# Fitting a nanobody to a strand and a helix

How can a binder cover greasy side chains while also satisfying the polar backbone beside them? That is the problem posed by this site on a dinitrogenase iron-molybdenum cofactor biosynthesis domain-containing protein from unclassified Planctomycetota, where a strand and its flanking loops lie next to a helix. Every structure and binding effect described here is a computational prediction, with no measurement behind it.

Target: MNPNDGRRRIALPLTGGRLAEHFGRCEQFVIYQTDPERGSVGPCEMVAAPPHQPGMLPGWLAEKGVDVIIARGMGPRAVREFESRGIEVVVGATDDHANTIILSYLSGDLASGGNVCDH

Starting nanobody: QVQLVESGGGSVQAGGSLRLSCAASGSSTSLFLLGWFRQAPGKEREGVAALDLLLDSTYYADSVKGRFTVSLDNAKNTVYLQMNSLKPEDTALYYCAASSYWRYGRYGPEDFQYWGQGTQVTVSA

Computed backbone of the complex, before any changes:
């Protein structure tokens, strides 16, 4: 599948407008539309998290066309579930503000990996 | 889907101050750029000030640095332009602008997608 020709849809879990402490206990996701080839960011999308079913998130985000999830941390089982749906997992975000996190990811200061949160 | 309405324009003597307001309606949570532009008769529209909400930075044209301040009140969805030490050369139609698209270092008129109708500022000698 070649859905975006290098474009990437990047989801961040939010509570109170800030990066959630745990991806499975968030109120909303913000989904950024990025175009690295143009060096640009398009309009972001805010979506409410599904109620009462955090284990359903990988399929739900995959249905929304998410390519990347960025979180503070994530356990290895959850990482495998996201990756099995074609969603890259990035952990270790230390900032609370989604715009700052997305800029760090796009500049290469946050890299993808299978790391389990170590704090 | 974003609408911008300017207010606060008027006539003032040189050395005076004015504060322009721009009320935004629609969704401001997806906006990455907010700015002020001006156009004097016979001149091209020029950038005055911009807020880059992705970089969390501000830009000012050299001609207004130290005299003008742009700010945002998120609770009211309102952008302000505080204009101090006004000069006759500041006389222009002032426009509020916004964009939900962002490109690094780009703050020209072509980089903004939503525009207000403008508010006139006239500075007499």
């Amino acid at each position: 599948m070649n859905p975006n020709d290098g474009r990437r849809r990047i989801a961040l879990p939010l509570t109170g407008g800030r990066l959630a402490e745990h991806f499975g206990r968030c109120e909303q996701f913000v989904i950024y539309q990025t175009d690295p080839e143009r060096g640009s960011v398009g309009p972001c999308e805010m979506v409410a998290a599904p109620p009462h079913q955090p284990g359903m998130l990988p399929g739900w985000l995959a249905e929304k066309g998410v390519d990347v999830i960025i979180a503070r941390g994530m356990g290895p089982r959850a990482v495998r579930e996201f990756e099995s749906r074609g969603i890259e997992v990035v952990v270790g975000a230390t900032d609370d503000h989604a715009n700052t996190i997305i800029l760090s990811y796009l500049s290469g200061d946050l890299a993808s990996g299978g790391n389990v949160c170590d704090h | 889907q974003v609408q911008l309405v300017e207010s606060g324009g008027g006539s003032v003597q040189a050395g005076g101050s004015l504060r322009l307001s721009c009320a935004a309606s629609g969704s401001s949570t997806s906006l990455f750029l907010l700015g002020w532009f001006r156009q004097a008769p016979g001149k091209e529209r020029e950038g005055v000030a911009a807020l880059d909400l992705l970089l969390d930075s501000t830009y000012y044209a050299d001609s207004v640095k130290g005299r003008f301040t742009v700010s945002l009140d998120n609770a009211k969805n309102t952008v302000y332009l505080q204009m101090n030490s006004l000069k006759p050369e500041d006389t222009a139609l002032y426009y509020c602008a916004a964009s939900s698209y962002w490109r690094y270092g780009r703050y020209g008129p072509e980089d903004f997608q939503y525009w207000g109708q403008g508010t006139q500022v006239t500075v007499s000698a």

Numbering runs sequentially along each chain, without an antibody scheme. Each candidate mutates the baseline, the best nanobody so far, and is compared with it.

## CDR3 along the strand, CDR2 against the helix

Problem: The binder's Arg103, in CDR3, rests against target Ser40. How does R103Q change affinity for the target?

Solution: It probably leaves it unchanged, and the baseline stays. Glutamine keeps the Ser40 contact and adds a hydrogen bond to the backbone of target Arg38. The positive charge seems dispensable, but the new bond brings no evident gain.

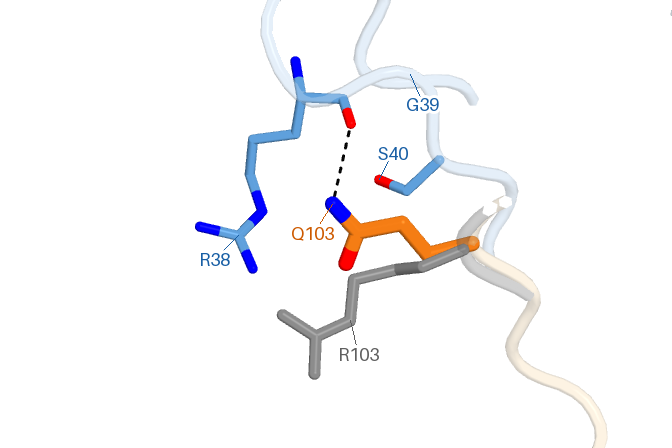
R103Q beside target Arg38, Gly39 and Ser40, with the old side chain gray, the new one orange and the target blue. Each close-up shows one of several predicted models, with close polar atoms joined by dashes; some don't hold up in repeat predictions, and the text doesn't count them.

Problem: In CDR2, Leu54 contacts target Val41, Asn99 and Leu103, while Leu55 also touches that leucine. Does the L54Y, L55S candidate lose affinity?

Solution: Yes, the predicted loss is large, and no reliable binding arrangement emerges. Tyrosine may crowd the patch between strand and helix, or serine may cover too little of it; their effects cannot be separated.

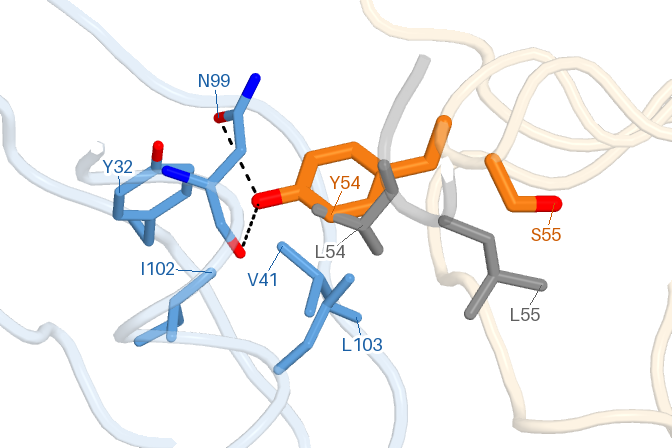
L54Y and L55S with target Tyr32, Val41, Asn99, Ile102 and Leu103.

Problem: The binder's Leu53 makes a backbone hydrogen bond to target Asn99. What does L53T do to affinity?

Solution: Nothing meaningful; predicted affinity holds steady, and leucine stays. Threonine keeps the bond, suggesting that this position works mainly through its backbone.

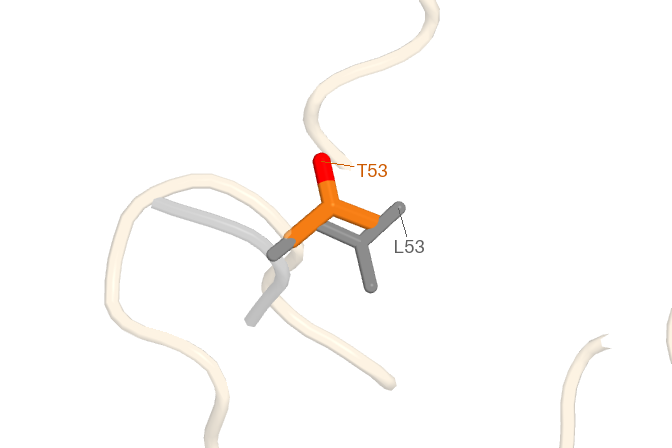
The binder's L53T mutation in close-up.

Problem: Binder Leu54 bridges the target's strand and helix, and Ser100 in CDR3 lies against target Pro43. Is the L54I, S100D candidate worth pursuing?

Solution: No, it is predicted to bind worse. Isoleucine keeps target Asn99 and Leu103 but loses Val41, while aspartate still touches Pro43. Binder Tyr101 shifts from Pro43 toward target Ser40 and Val41, hydrogen-bonding to the serine. Either isoleucine's branching near the backbone or a charge beside the nonpolar proline could be responsible.

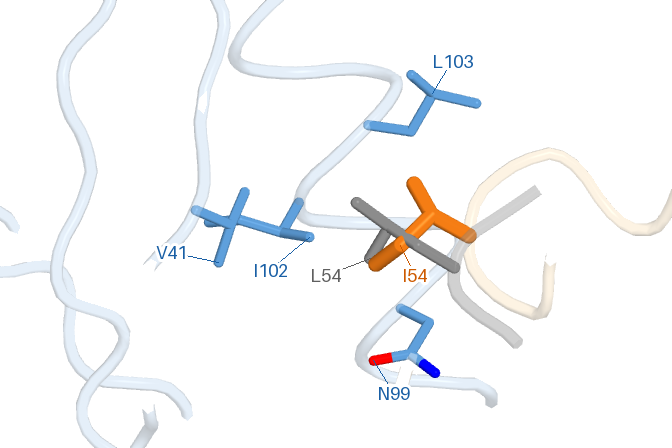
L54I with target Val41, Asn99, Ile102 and Leu103.

## The rim in CDR1 and CDR2

Problem: Ser30, in CDR1, only grazes target Cys44. Is binding diminished in the S30R candidate?

Solution: Yes, predicted binding is diminished. Arginine finds no lasting partner, and the nanobody sits differently on the target. A long, charged side chain may fit poorly at this edge.

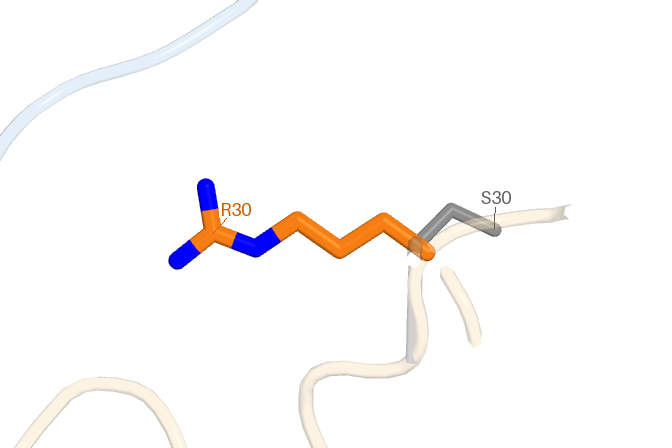
S30R, with the old binder superimposed on the candidate.

Problem: Binder Leu53 holds target Asn99 through a backbone hydrogen bond. How does L53H change affinity?

Solution: It probably lowers it. Histidine loses the bond and only brushes Asn99. Since threonine is tolerated, polarity alone is an unlikely cause; the ring may instead nudge the loop out of position.

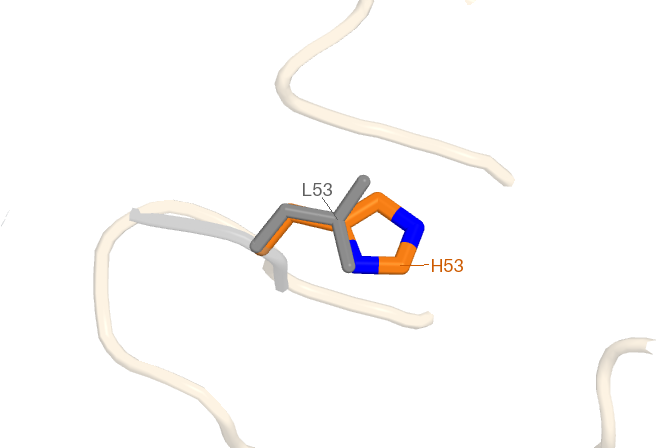
The binder's L53H mutation in close-up.

Problem: Binder Leu55 leans on Leu103 in the target's helix. Does the L55Q candidate lose affinity?

Solution: No, it gains predicted affinity and becomes the baseline. Glutamine still packs against target Leu103, and binder Tyr104 gains a backbone-to-backbone hydrogen bond with target Gly39. Glutamine's methylenes may preserve the packing while its amide faces water, though the contacts do not explain the change over in CDR3.

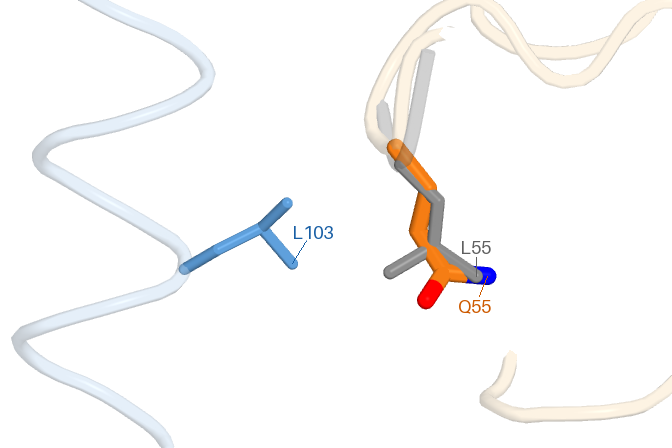
L55Q beside target Leu103.

## The strand-facing loop and the helix patch

Problem: Tyr101, in CDR3, covers target Gly42 and Pro43. What does Y101M do to affinity?

Solution: It lowers predicted affinity. Methionine reaches Pro43 but no longer Gly42. Glycine leaves the backbone exposed, and a flat ring probably covers it and the neighboring proline better than a flexible chain does.

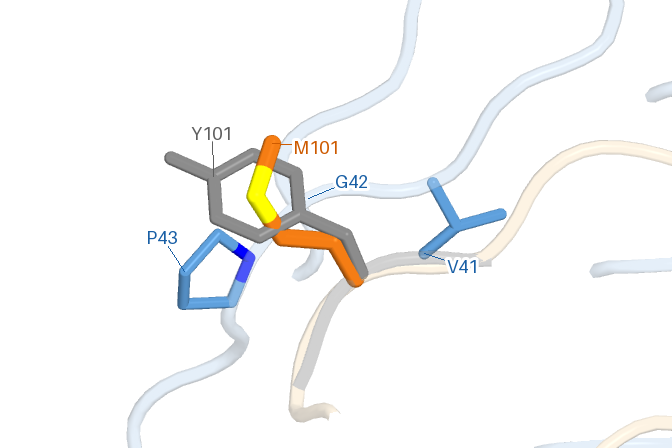
Y101M with target Val41, Gly42 and Pro43.

Problem: Binder Leu54 touches target Val41, Asn99 and Leu103, and binder Arg103 touches target Ser40. Is the L54M, R103Q candidate worth pursuing?

Solution: Yes, it is predicted to bind better, and both mutations join the baseline. Methionine keeps Asn99 and Leu103 and trades Val41 for target Ile102. Glutamine retains Ser40 and again bonds to the backbone of target Arg38. Because R103Q alone is neutral in the starting nanobody, methionine's reach along the helix is a plausible explanation, but L54M is never tested alone.

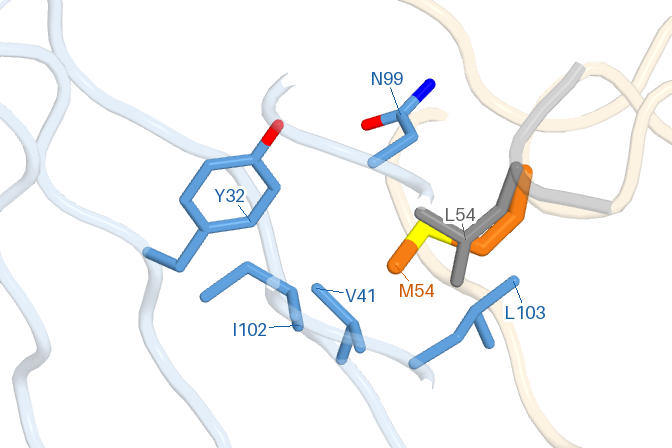
L54M with target Tyr32, Val41, Asn99, Ile102 and Leu103.

Problem: The ring of binder Tyr101 still spans target Gly42 and Pro43. Is binding diminished in the Y101E candidate?

Solution: Yes, predicted binding is greatly diminished. Like methionine, glutamate keeps only Pro43. The heavier penalty may reflect the cost of drawing a carboxylate away from water with no countercharge to meet it.

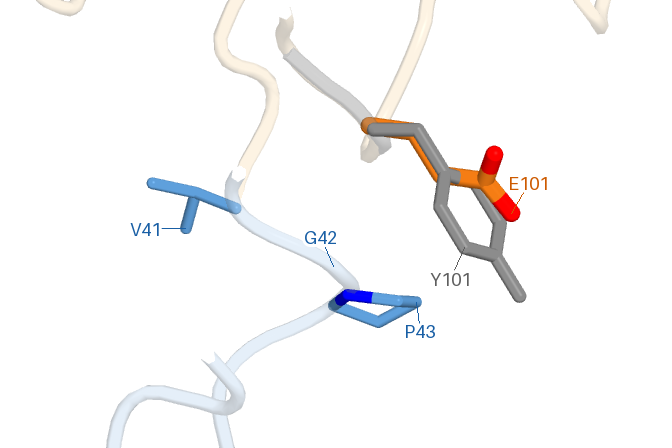
Y101E with target Val41, Gly42 and Pro43.

Problem: Binder Tyr104, in CDR3, makes only light contact with target Gly39 in this baseline. How does Y104N change affinity?

Solution: It probably leaves it unchanged, so tyrosine remains. Asparagine touches Gly39 just as lightly, suggesting that the ring contributes little here.

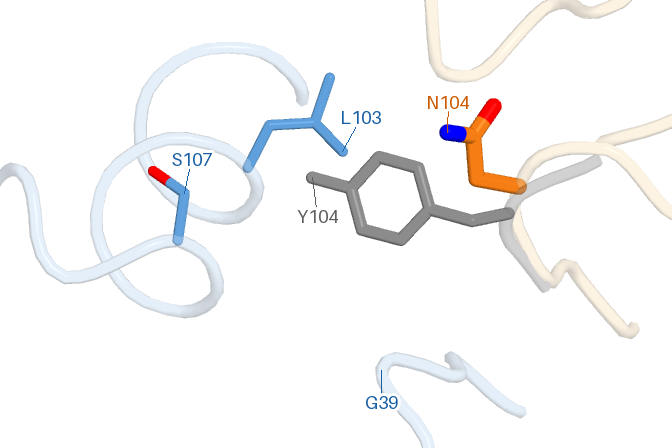
Y104N with target Gly39, Leu103 and Ser107.

## Around the target's Pro43, Cys44 and Asn99

Problem: Binder Ser30 sits just within reach of target Cys44. Does the S30T candidate lose affinity?

Solution: No, it gains predicted affinity and becomes the baseline. Threonine packs against Cys44. Its extra methyl group probably closes a small gap without arginine's length or charge.

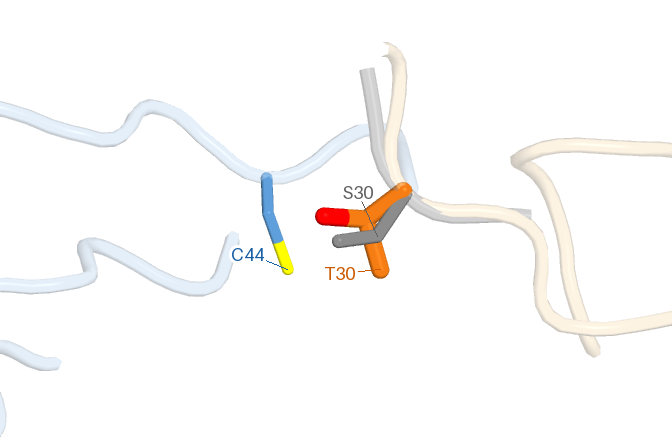
S30T beside target Cys44.

Problem: Phe32, in CDR1, contacts target Tyr32, Val41 and Cys44, while binder Ser100 meets target Pro43. What do F32L and S100N together do to affinity?

Solution: They lower predicted affinity. Leucine keeps Val41 and Cys44 but loses the target's tyrosine, and asparagine merely skims target Val41, Gly42 and Pro43. Binder Met54 also loses target Ile102, and binder Tyr104 loses its packing and backbone bond with target Gly39. The interface seems to loosen broadly, though neither mutation can be singled out.

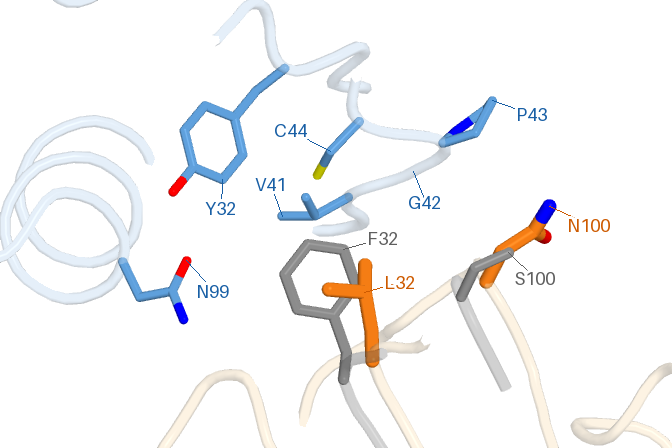
F32L and S100N with target Tyr32, Val41, Gly42, Pro43, Cys44 and Asn99.

Problem: Binder Tyr101 lies over target Gly42 and Pro43. Is the Y101K candidate worth pursuing?

Solution: No, it is predicted to bind far worse, with no dependable placement on the target. Together with methionine and glutamate, this suggests that losing the ring is costly and that either charge adds to the cost.

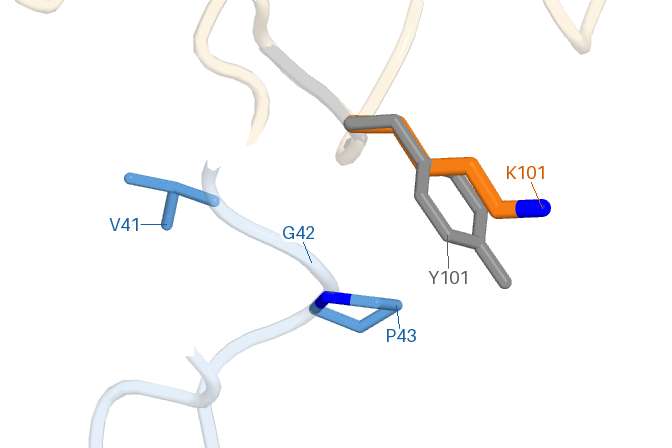
Y101K superimposed on the baseline complex, with target Val41, Gly42 and Pro43.

Problem: The backbone of binder Leu53 is hydrogen-bonded to target Asn99. Is binding diminished in the L53P candidate?

Solution: Yes, predicted binding is sharply diminished, and the model yields no trustworthy complex. Proline lacks a backbone amide hydrogen and restricts the chain's shape; either could disrupt the bond that leucine and threonine both support.

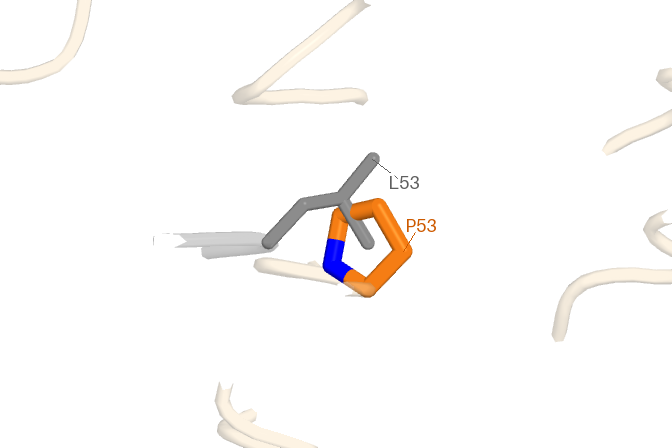
L53P superimposed on the baseline complex.

## What this target wants

The best design carries S30T, L54M, L55Q and R103Q. Its predicted binding is far better than the starting nanobody's, and its interface is modelled with confidence.

Final nanobody: QVQLVESGGGSVQAGGSLRLSCAASGSSTTLFLLGWFRQAPGKEREGVAALDLMQDSTYYADSVKGRFTVSLDNAKNTVYLQMNSLKPEDTALYYCAASSYWQYGRYGPEDFQYWGQGTQVTVSA

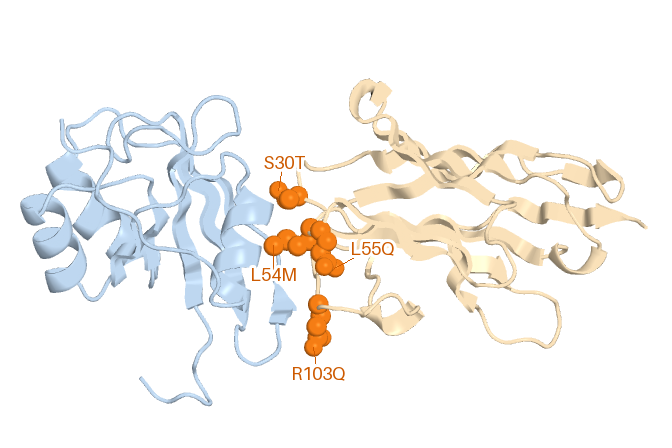
The final complex, with the target pale blue, the binder pale orange and the mutated side chains as orange spheres.

Along the strand, the predictions favor a CDR3 that pairs backbone with backbone: binder Trp102, never varied here, with target Val41, and binder Tyr104 with target Gly39. Binder position 101 prefers its aromatic ring over target Gly42 and Pro43. Position 103 accepts arginine or glutamine, and 104 tolerates asparagine.

At the helix, they favor a flexible, nonpolar methionine at binder position 54, which in the final model touches target Val41, Asn99, Ile102 and Leu103. Glutamine suits position 55, while leucine or threonine at 53 preserves the backbone bond to Asn99. In CDR1, threonine at 30 suits target Cys44. Binder Phe32 and Ser100 seem best retained, though they are changed only in paired mutations.

The predictions argue against arginine at binder position 30, histidine or proline at 53, the tyrosine and serine pair at 54 and 55, and methionine or, especially, a charge at 101.